Student: How does an antibody grip a site where acidic side chains sit among hydrophobic patches and exposed backbone? The target is a YlxP-like protein from Bacillota.

Target sequence: MMVGVCFMTVMMYEPNSLKEKRHILKSIIERIKSRFNVSIAEVGQQDKWQIAEIGFSCVSNSRRHADEMINEVIKFIERDGRVDITQCEVEIS

Starting antibody Fv: VH: QVQLVQSGAEVKKPGASVKVSCKASGYKFTGYKMNWVRQATGQGLEWMGWMWPSTGVPGYAQKFQGRVTMTRNTSISTAYMELSSLRSEDTAVYYCARAFVFENSPPPLGLDVWGQGTTVTVSS VL: QSVLTQPPSVSAAPGQKVTISCSGSSSNIGNRGVYWYQQLPGTAPKLLIYSNSNRPSGIPDRFSGSKSGTSATLGITGLQTGDEADYYCGTYLKDGTKYMVFGGGTKLTVL

Predicted structure:
């Protein structure tokens, strides 16, 4: 059994309030949940308008599949013009 | 301290490929995007793309999409850029550069550490 | 789409002040931080200014940066012959591409 975990820091330039930030993150997180079999949440920097920490995880029977899932989620987030990933760390064990 | 050391100069014929290496030391290699920037003789800087060392996930500039591959080997803290179907216009110095998040808010990405550059000459 | 425009060259005498402009648009400088890089002859670029006006450790305070609207400026006071270099502004595009872009560069000559 393989467990993939990804920690990332994202930046948003456009929000002017925590409400605007949460709207963007909720939109991204819900779309990821609907497309990928991962557990995902905002895990830090909840009190900042322009910075968020996001964590997600998946289980798989192969390292290759866990890698591919994590890569596709990262690419999905990268394609969203409302956020910029500034830090990303992955562990597959 | 923090350092990026690149492989040596290369001479290639049109149509060949080149693979440049960039060995990192003095920091957590997997925690920061690695960027590749090239500079033709007497010209400005041209961004080629980035790669996340932790996952190997890349993001390429549109101009190079389909010809460039950015990879890494985390066990030796080394990033790679491979450019295929070389043309004379690809003659340039190729740099790797680390993107760093500064503590100031908003935290933007700056290219704070650069490799020494790798000269690639494409000639018939 | 968006191109960062810099003057191709500037010059001034030792001890004097010079400014280097970087003109962009709302799709880049207007909505993203601006970075400045110094490239001494025969060397790799070096980060000089980040996030419009901040200096990395080791950069003397005679280098300064500012941004107004869609334009940015690098200021250098107390010019030294060792400041003779090419200077590049850089930033990120606003759209979903997240591309970095550089200006064309400005050659500083210290006369």
């Amino acid at each position: 059994m393989m467990v993939g975990v990804c920690f990332m820091t994202v930046m948003m330039y456009e929000p002017n309030s925590l409400k605007e930030k949460r709207h963007i993150l909720k939109s991204i997180i819900e779309r990821i949940k609907s497309r990928f079999n991962v557990s995902i949440a905002e895990v830090g920097q909840q009190d900042k308008w322009q910075i968020a920490e996001i964590g997600f995880s998946c289980v798989s029977n192969s390292r290759r599949h866990a890698d591919e899932m994590i890569n596709e989620v990262i690419k999905f987030i990268e394609r969203d013009g409302r956020v910029d990933i500034t830090q990303c760390e992955v562990e597959i064990s | 301290q923090v350092q990026l050391v690149q492989s040596g100069a290369e001479v290639k014929k049109p149509g060949a490929s080149v693979k440049v290496s960039c060995k990192a030391s003095g920091y957590k290699f997997t925690g920061y995007k690695m960027n590749w920037v090239r500079q033709a003789t007497g010209q400005g800087l041209e961004w080629m793309g980035w790669m996340w060392p932790s996952t190997g996930v890349p993001g390429y500039a549109q101009k190079f999409q389909g010809r460039v591959t950015m990879t890494r080997n985390t066990s030796i803290s080394t990033a790679y850029m491979e450019l295929s179907s070389l043309r004379s216009e690809d003659t340039a110095v190729y740099y790797c550069a680390r993107a760093f998040v500064f503590e100031n808010s908003p935290p933007p990405l700056g290219l704070d550490v650069w490799g020494q550059g790798t000269t690639v000459t494409v000639s018939s | 789409q968006s191109v960062l425009t810099q003057p191709p060259s500037v010059s001034a005498a030792p001890g004097q002040k010079v400014t280097i402009s970087c003109s962009g648009s709302s799709s880049n400088i207007g909505n993203r931080g601006v970075y400045w890089y110094q490239q001494l002859p025969g060397t790799a670029p070096k980060l000089l200014i980040y996030s419009n006006s901040n200096r990395p450790s080791g950069i003397p305070d005679r280098f300064s940066g500012s941004k107004s609207g869609t334009s940015a400026t690098l200021g250098i006071t107390g010019l030294q012959t060792g400041d003779e270099a090419d200077y590049y502004c850089g930033t990120y595009l606003k759209d979903g591409t997240k591309y970095m872009v550089f200006g064309g560069g400005t050659k500083l000559t210290v006369l």

Tutor: It has to cover the nonpolar surface while giving buried polar groups partners to replace water. All structures and outcomes here come from computation, not from an assay. Numbering is sequential along each chain, and binder residues are marked heavy or light.

Student: Is the effect of leucine in place of heavy Val57 on affinity positive, negative or null?

Tutor: Positive, as predicted, and this becomes the working design. In CDR-H2, valine rests against target Asn71 and Lys75, whereas leucine meets Ile74 and Lys75. The longer side chain plausibly reaches a more hydrophobic part of that helix, though contacts also shift elsewhere.

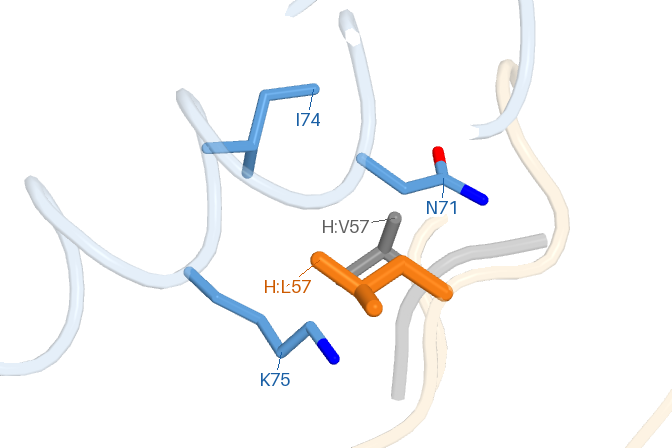
Leucine (orange) in place of heavy Val57 (gray), with target Asn71, Ile74 and Lys75 (blue). The close-ups each come from a single predicted structure, whose polar contacts are dashed; a bond that most other predictions lack is treated as absent in the text.

Student: Does aspartate in place of light Gly96 favour or disfavour binding?

Tutor: Neither, in the prediction, so glycine stays. This CDR-L3 glycine only grazes target Glu78 and Arg79, and aspartate merely brushes Arg79 without forming a salt bridge.

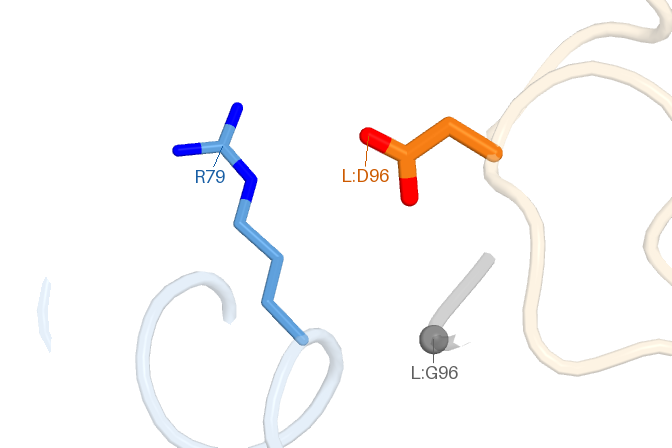
Aspartate in place of light Gly96, with target Arg79.

Student: How is recognition affected by asparagine in place of light Arg32 and tyrosine in place of light Gly96?

Tutor: Predicted recognition suffers greatly, and no reliable complex emerges. The CDR-L1 arginine lies against target Tyr13 and hydrogen-bonds to the Gly81 backbone. Losing those contacts could be responsible, as could putting a bulky ring where glycine sits.

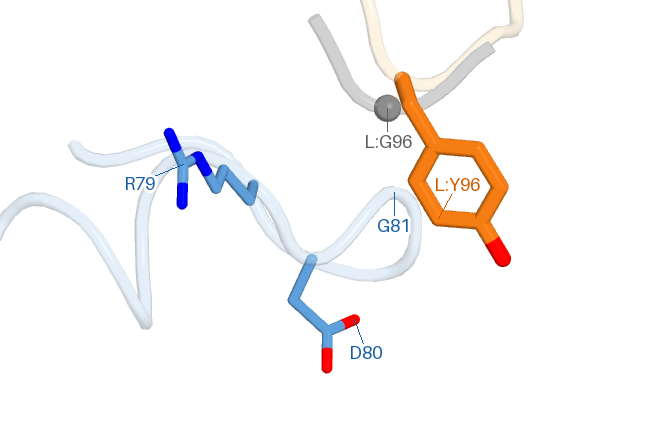
Tyrosine in place of light Gly96, with target Arg79, Asp80 and Gly81.

Student: What is the effect on affinity of threonine in place of heavy Lys33 and serine in place of light Asn31?

Tutor: The computed effect is strongly negative, with the pose uncertain. The CDR-H1 lysine forms a salt bridge with target Glu78, while the asparagine hardly reaches target Tyr13. The lost charge seems the likelier cause, but the mutations are not separated.

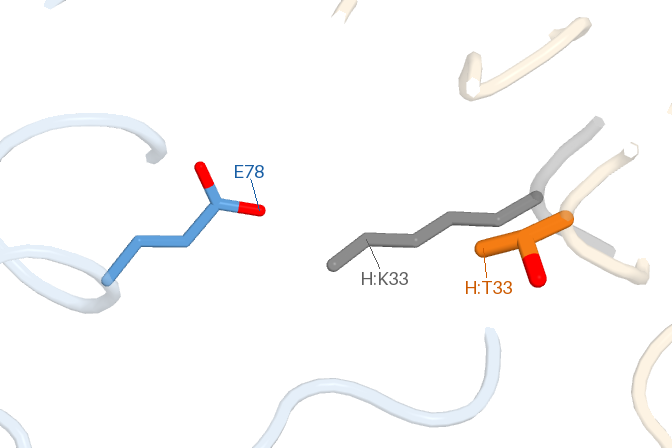
Threonine in place of heavy Lys33, with target Glu78.

Student: Is binding favoured by glutamate in place of heavy Ser54 with tyrosine in place of light Gly96?

Tutor: Modelled binding is heavily disfavoured, with no dependable pose. The CDR-H2 serine hydrogen-bonds to the backbone of target Cys88, where a longer, charged side chain may fit poorly. Both candidates carrying this tyrosine fare badly, however, so it is also suspect.

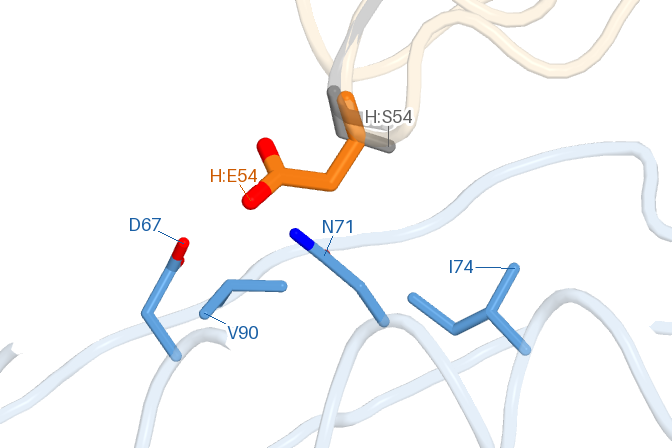
Glutamate in place of heavy Ser54, with target Asp67, Asn71, Ile74 and Val90.

Student: What happens to recognition with isoleucine in place of heavy Leu57 and arginine in place of heavy Pro107?

Tutor: It is predicted to suffer severely, and the binder cannot be placed with confidence. Isoleucine branches closer to the backbone and might spoil leucine's fit against the helix. Arginine might disrupt CDR-H3, where the proline leans on target Tyr13.

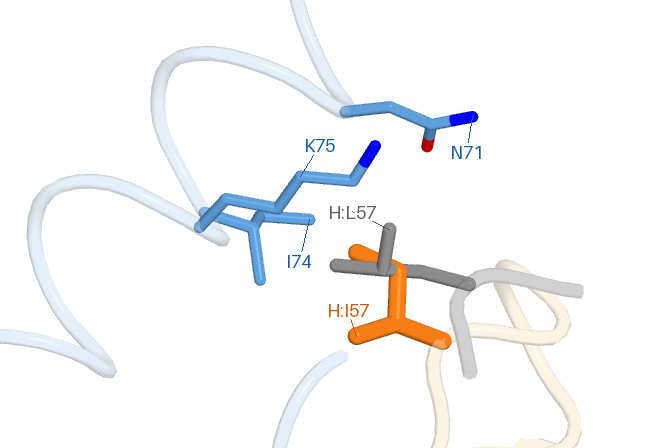
Isoleucine in place of heavy Leu57, with target Asn71, Ile74 and Lys75.

Student: Is tyrosine in place of light Asn31 positive, negative or null for affinity?

Tutor: Null, by prediction, so it is not kept. Asparagine skims target Tyr13, whereas tyrosine presses against Tyr13 and Glu14 and hydrogen-bonds to the latter. Heavy Asn104 meanwhile leaves target Ile51. Added local contact need not improve the whole interface.

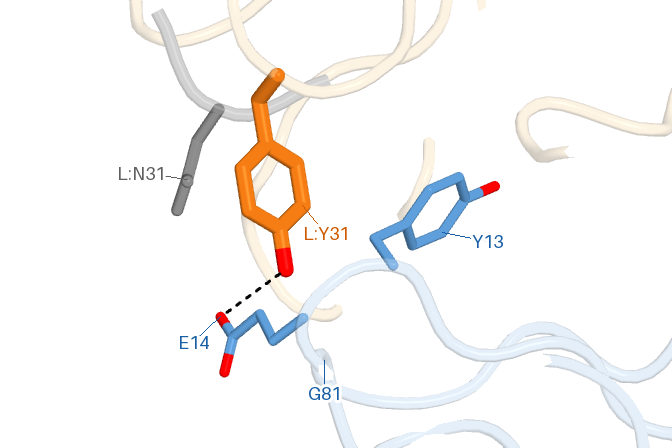
Tyrosine in place of light Asn31, with target Tyr13, Glu14 and Gly81.

Student: Do asparagine in place of heavy Lys28 and tyrosine in place of heavy Trp50 favour or disfavour binding?

Tutor: They are expected to do neither, and the working design stands. Lysine's salt bridge to target Glu89 and tryptophan's packing on target Glu78 each give way to a hydrogen bond. These may offset the losses, which include other hydrogen bonds to Glu78.

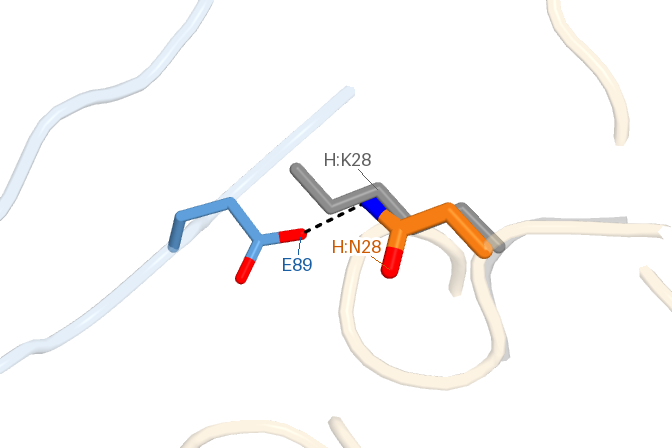
Asparagine in place of heavy Lys28, with target Glu89.

Student: Help me understand recognition with aspartate in place of heavy Asn104 and tryptophan in place of heavy Leu109.

Tutor: Predicted recognition looks essentially the same, so neither is adopted. Aspartate gives up asparagine's contact with target Ile51. Leucine covers target Asp84 and Thr86, and tryptophan covers Ile85 and Thr86, suggesting room for a larger CDR-H3 residue along this strand.

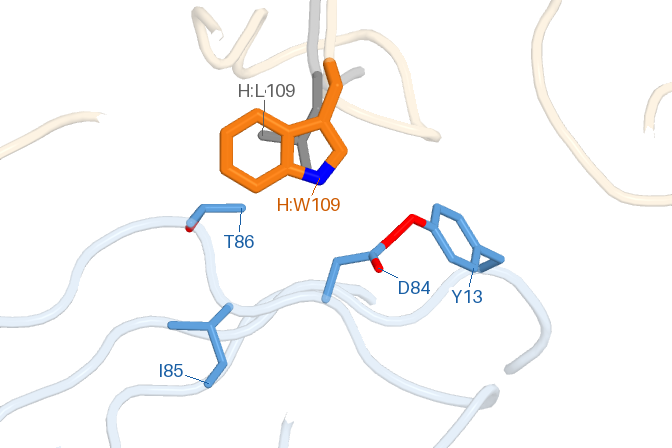
Tryptophan in place of heavy Leu109, with target Tyr13, Asp84, Ile85 and Thr86.

Student: Which way does affinity move with asparagine in place of heavy Gly31 and valine in place of light Lys98?

Tutor: Computed affinity hardly moves, and neither is kept. Glycine's backbone hydrogen bond to target Glu89 disappears, as do lysine's bonds to the backbone of target Glu78, Asp80 and Val83 and its salt bridge to Asp84. New hydrogen bonds from light Tyr92 and light Lys94 may compensate.

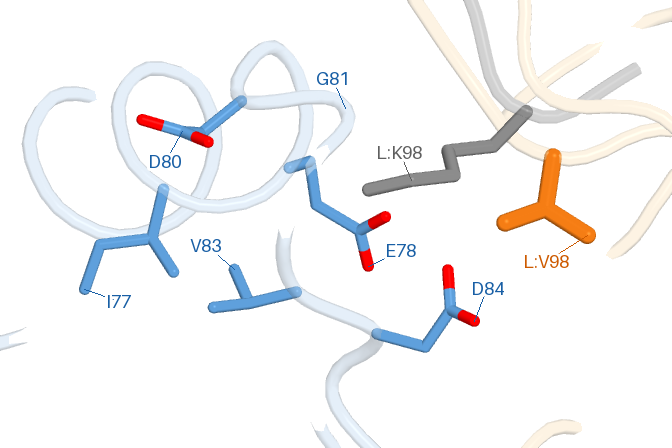
Valine in place of light Lys98, with target Glu78, Asp80, Val83 and Asp84.

Student: Comment on whether leucine in place of heavy Asn104 favours binding.

Tutor: It disfavours predicted binding. Asparagine sits against target Ile51, which leucine scarcely reaches, and heavy Pro107 shifts from target Tyr13 to Ile51. Aspartate also loses that contact, yet is tolerated in its paired candidate, so polarity may matter more here than packing.

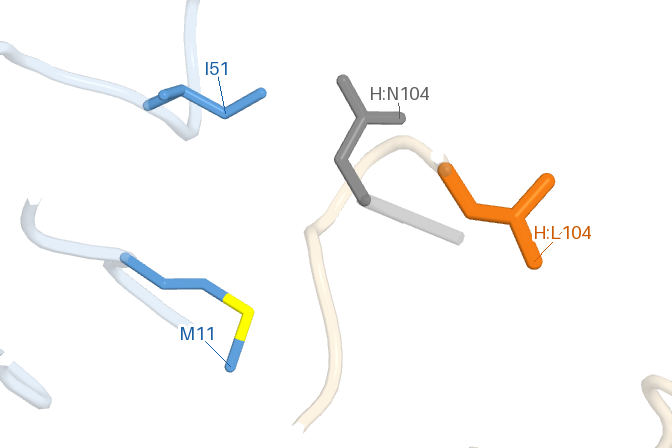
Leucine in place of heavy Asn104, with target Met11 and Ile51.

Student: How does recognition respond to glutamate in place of heavy Gly31 and tyrosine in place of light Arg32?

Tutor: It falls sharply in the prediction, leaving no trustworthy pose. Glutamate could be repelled by target Glu89, the glycine's partner, while tyrosine may not reproduce arginine's bond to the target Gly81 backbone. Either could explain the drop.

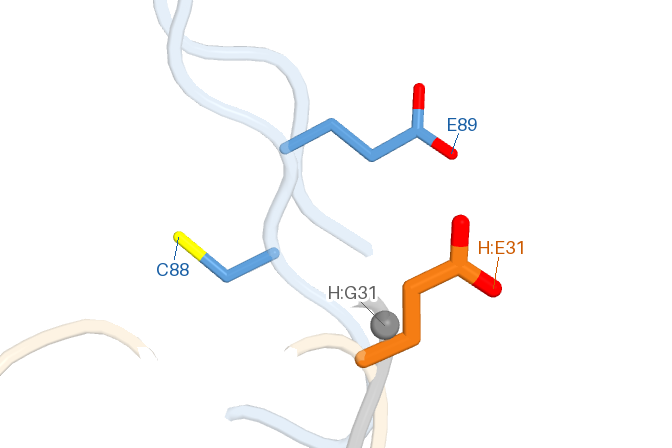
Glutamate in place of heavy Gly31, with target Cys88 and Glu89.

Student: Are histidine in place of heavy Lys33 and lysine in place of light Arg32 positive, negative or null for affinity?

Tutor: Strongly negative, as modelled, with the complex unresolved. Histidine is shorter and mostly neutral, probably a poor partner for target Glu78. Lysine keeps arginine's charge but lacks the flat guanidinium group that may suit target Tyr13.

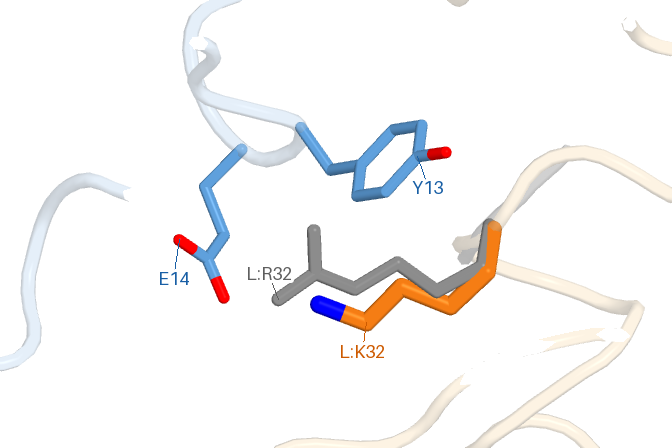
Lysine in place of light Arg32, with target Tyr13 and Glu14.

Student: Do isoleucine in place of heavy Ser105 and tyrosine in place of heavy Pro107 favour or disfavour binding?

Tutor: They greatly favour predicted binding, and both enter the working design. Their own contacts do not explain it: serine has no stable partner, isoleucine only brushes target Ile51, and tyrosine loses proline's contact with target Tyr13 without a steady replacement.

Elsewhere, heavy Asn104 gains a hydrogen bond to target Gln45, heavy Pro106 meets target Ile51, and heavy Ser54 switches from the backbone of target Cys88 to that of Val90. This suggests that CDR-H3 resettles and shifts the wider interface.

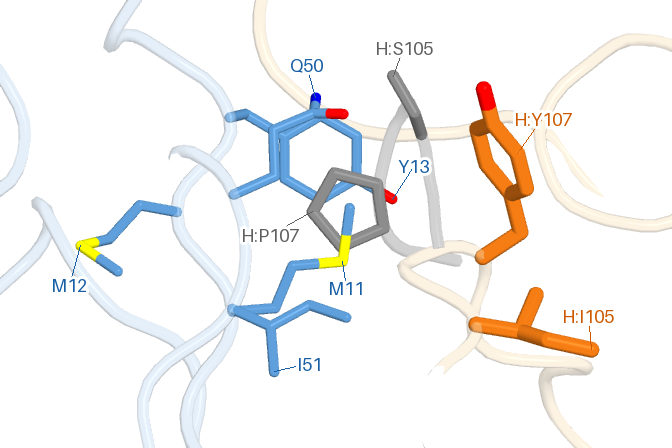
Isoleucine in place of heavy Ser105 and tyrosine in place of heavy Pro107, with target Met11, Tyr13, Gln50 and Ile51.

Student: What does proline in place of heavy Tyr107 do to recognition?

Tutor: Modelled recognition suffers greatly. Proline regains target Tyr13, but hydrogen bonds elsewhere to target Gln45, Gln87 and Val90 vanish. This reversal shows that tyrosine matters with heavy Ile105 present, perhaps because proline constrains the loop differently.

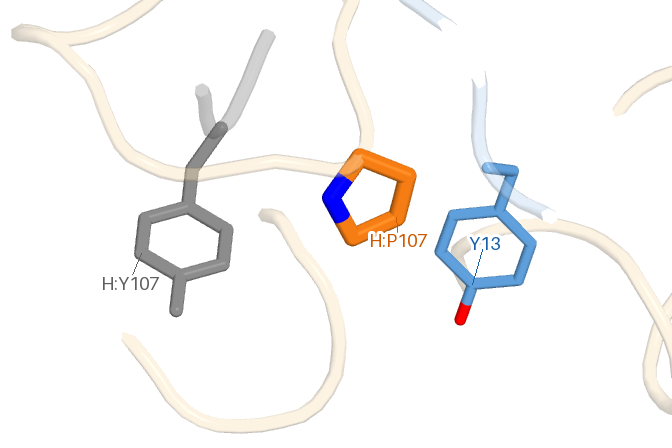
Proline in place of heavy Tyr107, with target Tyr13.

Student: What is the effect on affinity of proline in place of heavy Tyr107 together with aspartate in place of light Gly96?

Tutor: The expected effect is strongly negative. Proline again meets target Tyr13, and the same hydrogen bonds disappear. Aspartate finds no lasting partner and evidently cannot rescue the reversal.

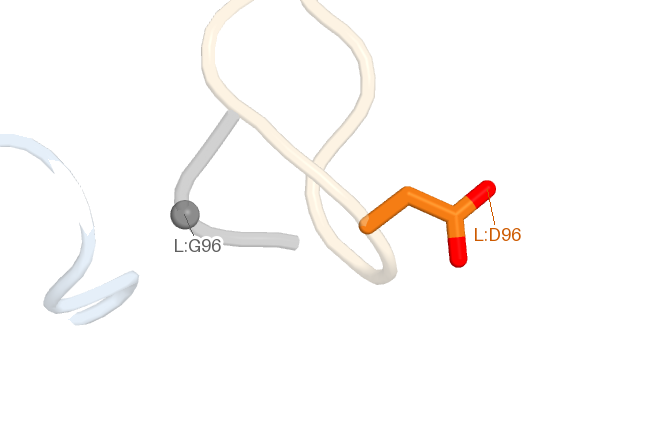
Aspartate in place of light Gly96, with no target residue near enough to show.

Student: Is binding favoured by serine in place of heavy Pro108 and proline in place of light Gly33?

Tutor: Predicted binding is heavily disfavoured. Heavy Pro108 rests on target Met11, whereas serine just grazes target Thr86. The new light-chain proline engages target Tyr13 more closely than glycine does, yet the bonds to target Gln45 and Val90 are lost. Both mutations alter backbone freedom, so either might distort a loop.

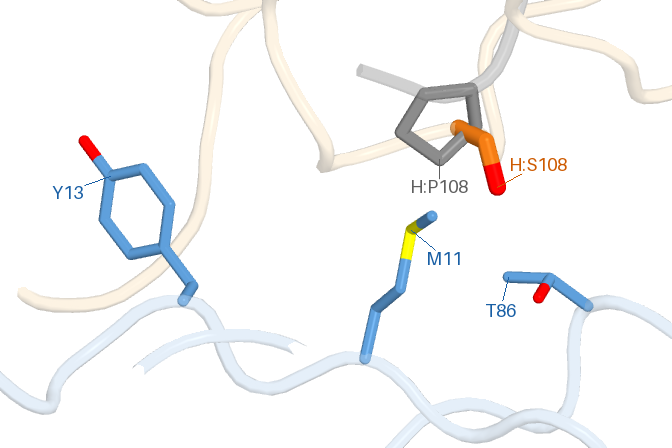
Serine in place of heavy Pro108, with target Met11, Tyr13 and Thr86.

Student: Which candidate ranks highest overall?

Tutor: The one with leucine in place of heavy Val57, isoleucine in place of heavy Ser105 and tyrosine in place of heavy Pro107. Its predicted binding is far better than the starting design's, and its interface is confidently modelled.

Its sequence: VH: QVQLVQSGAEVKKPGASVKVSCKASGYKFTGYKMNWVRQATGQGLEWMGWMWPSTGLPGYAQKFQGRVTMTRNTSISTAYMELSSLRSEDTAVYYCARAFVFENIPYPLGLDVWGQGTTVTVSS VL: QSVLTQPPSVSAAPGQKVTISCSGSSSNIGNRGVYWYQQLPGTAPKLLIYSNSNRPSGIPDRFSGSKSGTSATLGITGLQTGDEADYYCGTYLKDGTKYMVFGGGTKLTVL

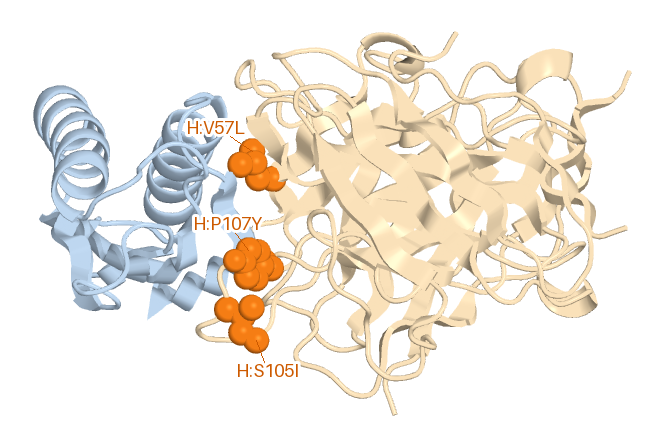
The whole complex, with the target pale blue, the binder pale orange and the side chains that differ from the start as orange spheres.

Student: What does this target want from a binder?

Tutor: The predictions favour positive charges facing its acids, especially heavy Lys33 at target Glu78 and light Arg32 at target Asp84 and Tyr13. Every candidate replacing either fares far worse, although neither is changed alone. Heavy Lys28 and light Lys98 appear more replaceable.

They also favour leucine at heavy 57 against the helix. Along the target strand from Ile85 to Val90, the best design keeps aromatic heavy Trp52 for packing, with small heavy Gly31 and heavy Ser54 bonding to the backbone. In CDR-H3, the preferred combination is a polar residue at 104, isoleucine at 105 and tyrosine at 107, with the prolines at 106 and 108 covering target Ile51 and Met11.

They argue against leucine at heavy 104 and a return to proline at heavy 107. Less certainly, because the evidence comes from pairs, they discourage glutamate at heavy 31 or 54, tyrosine at light 96, and removing heavy Pro108 while adding proline at light 33.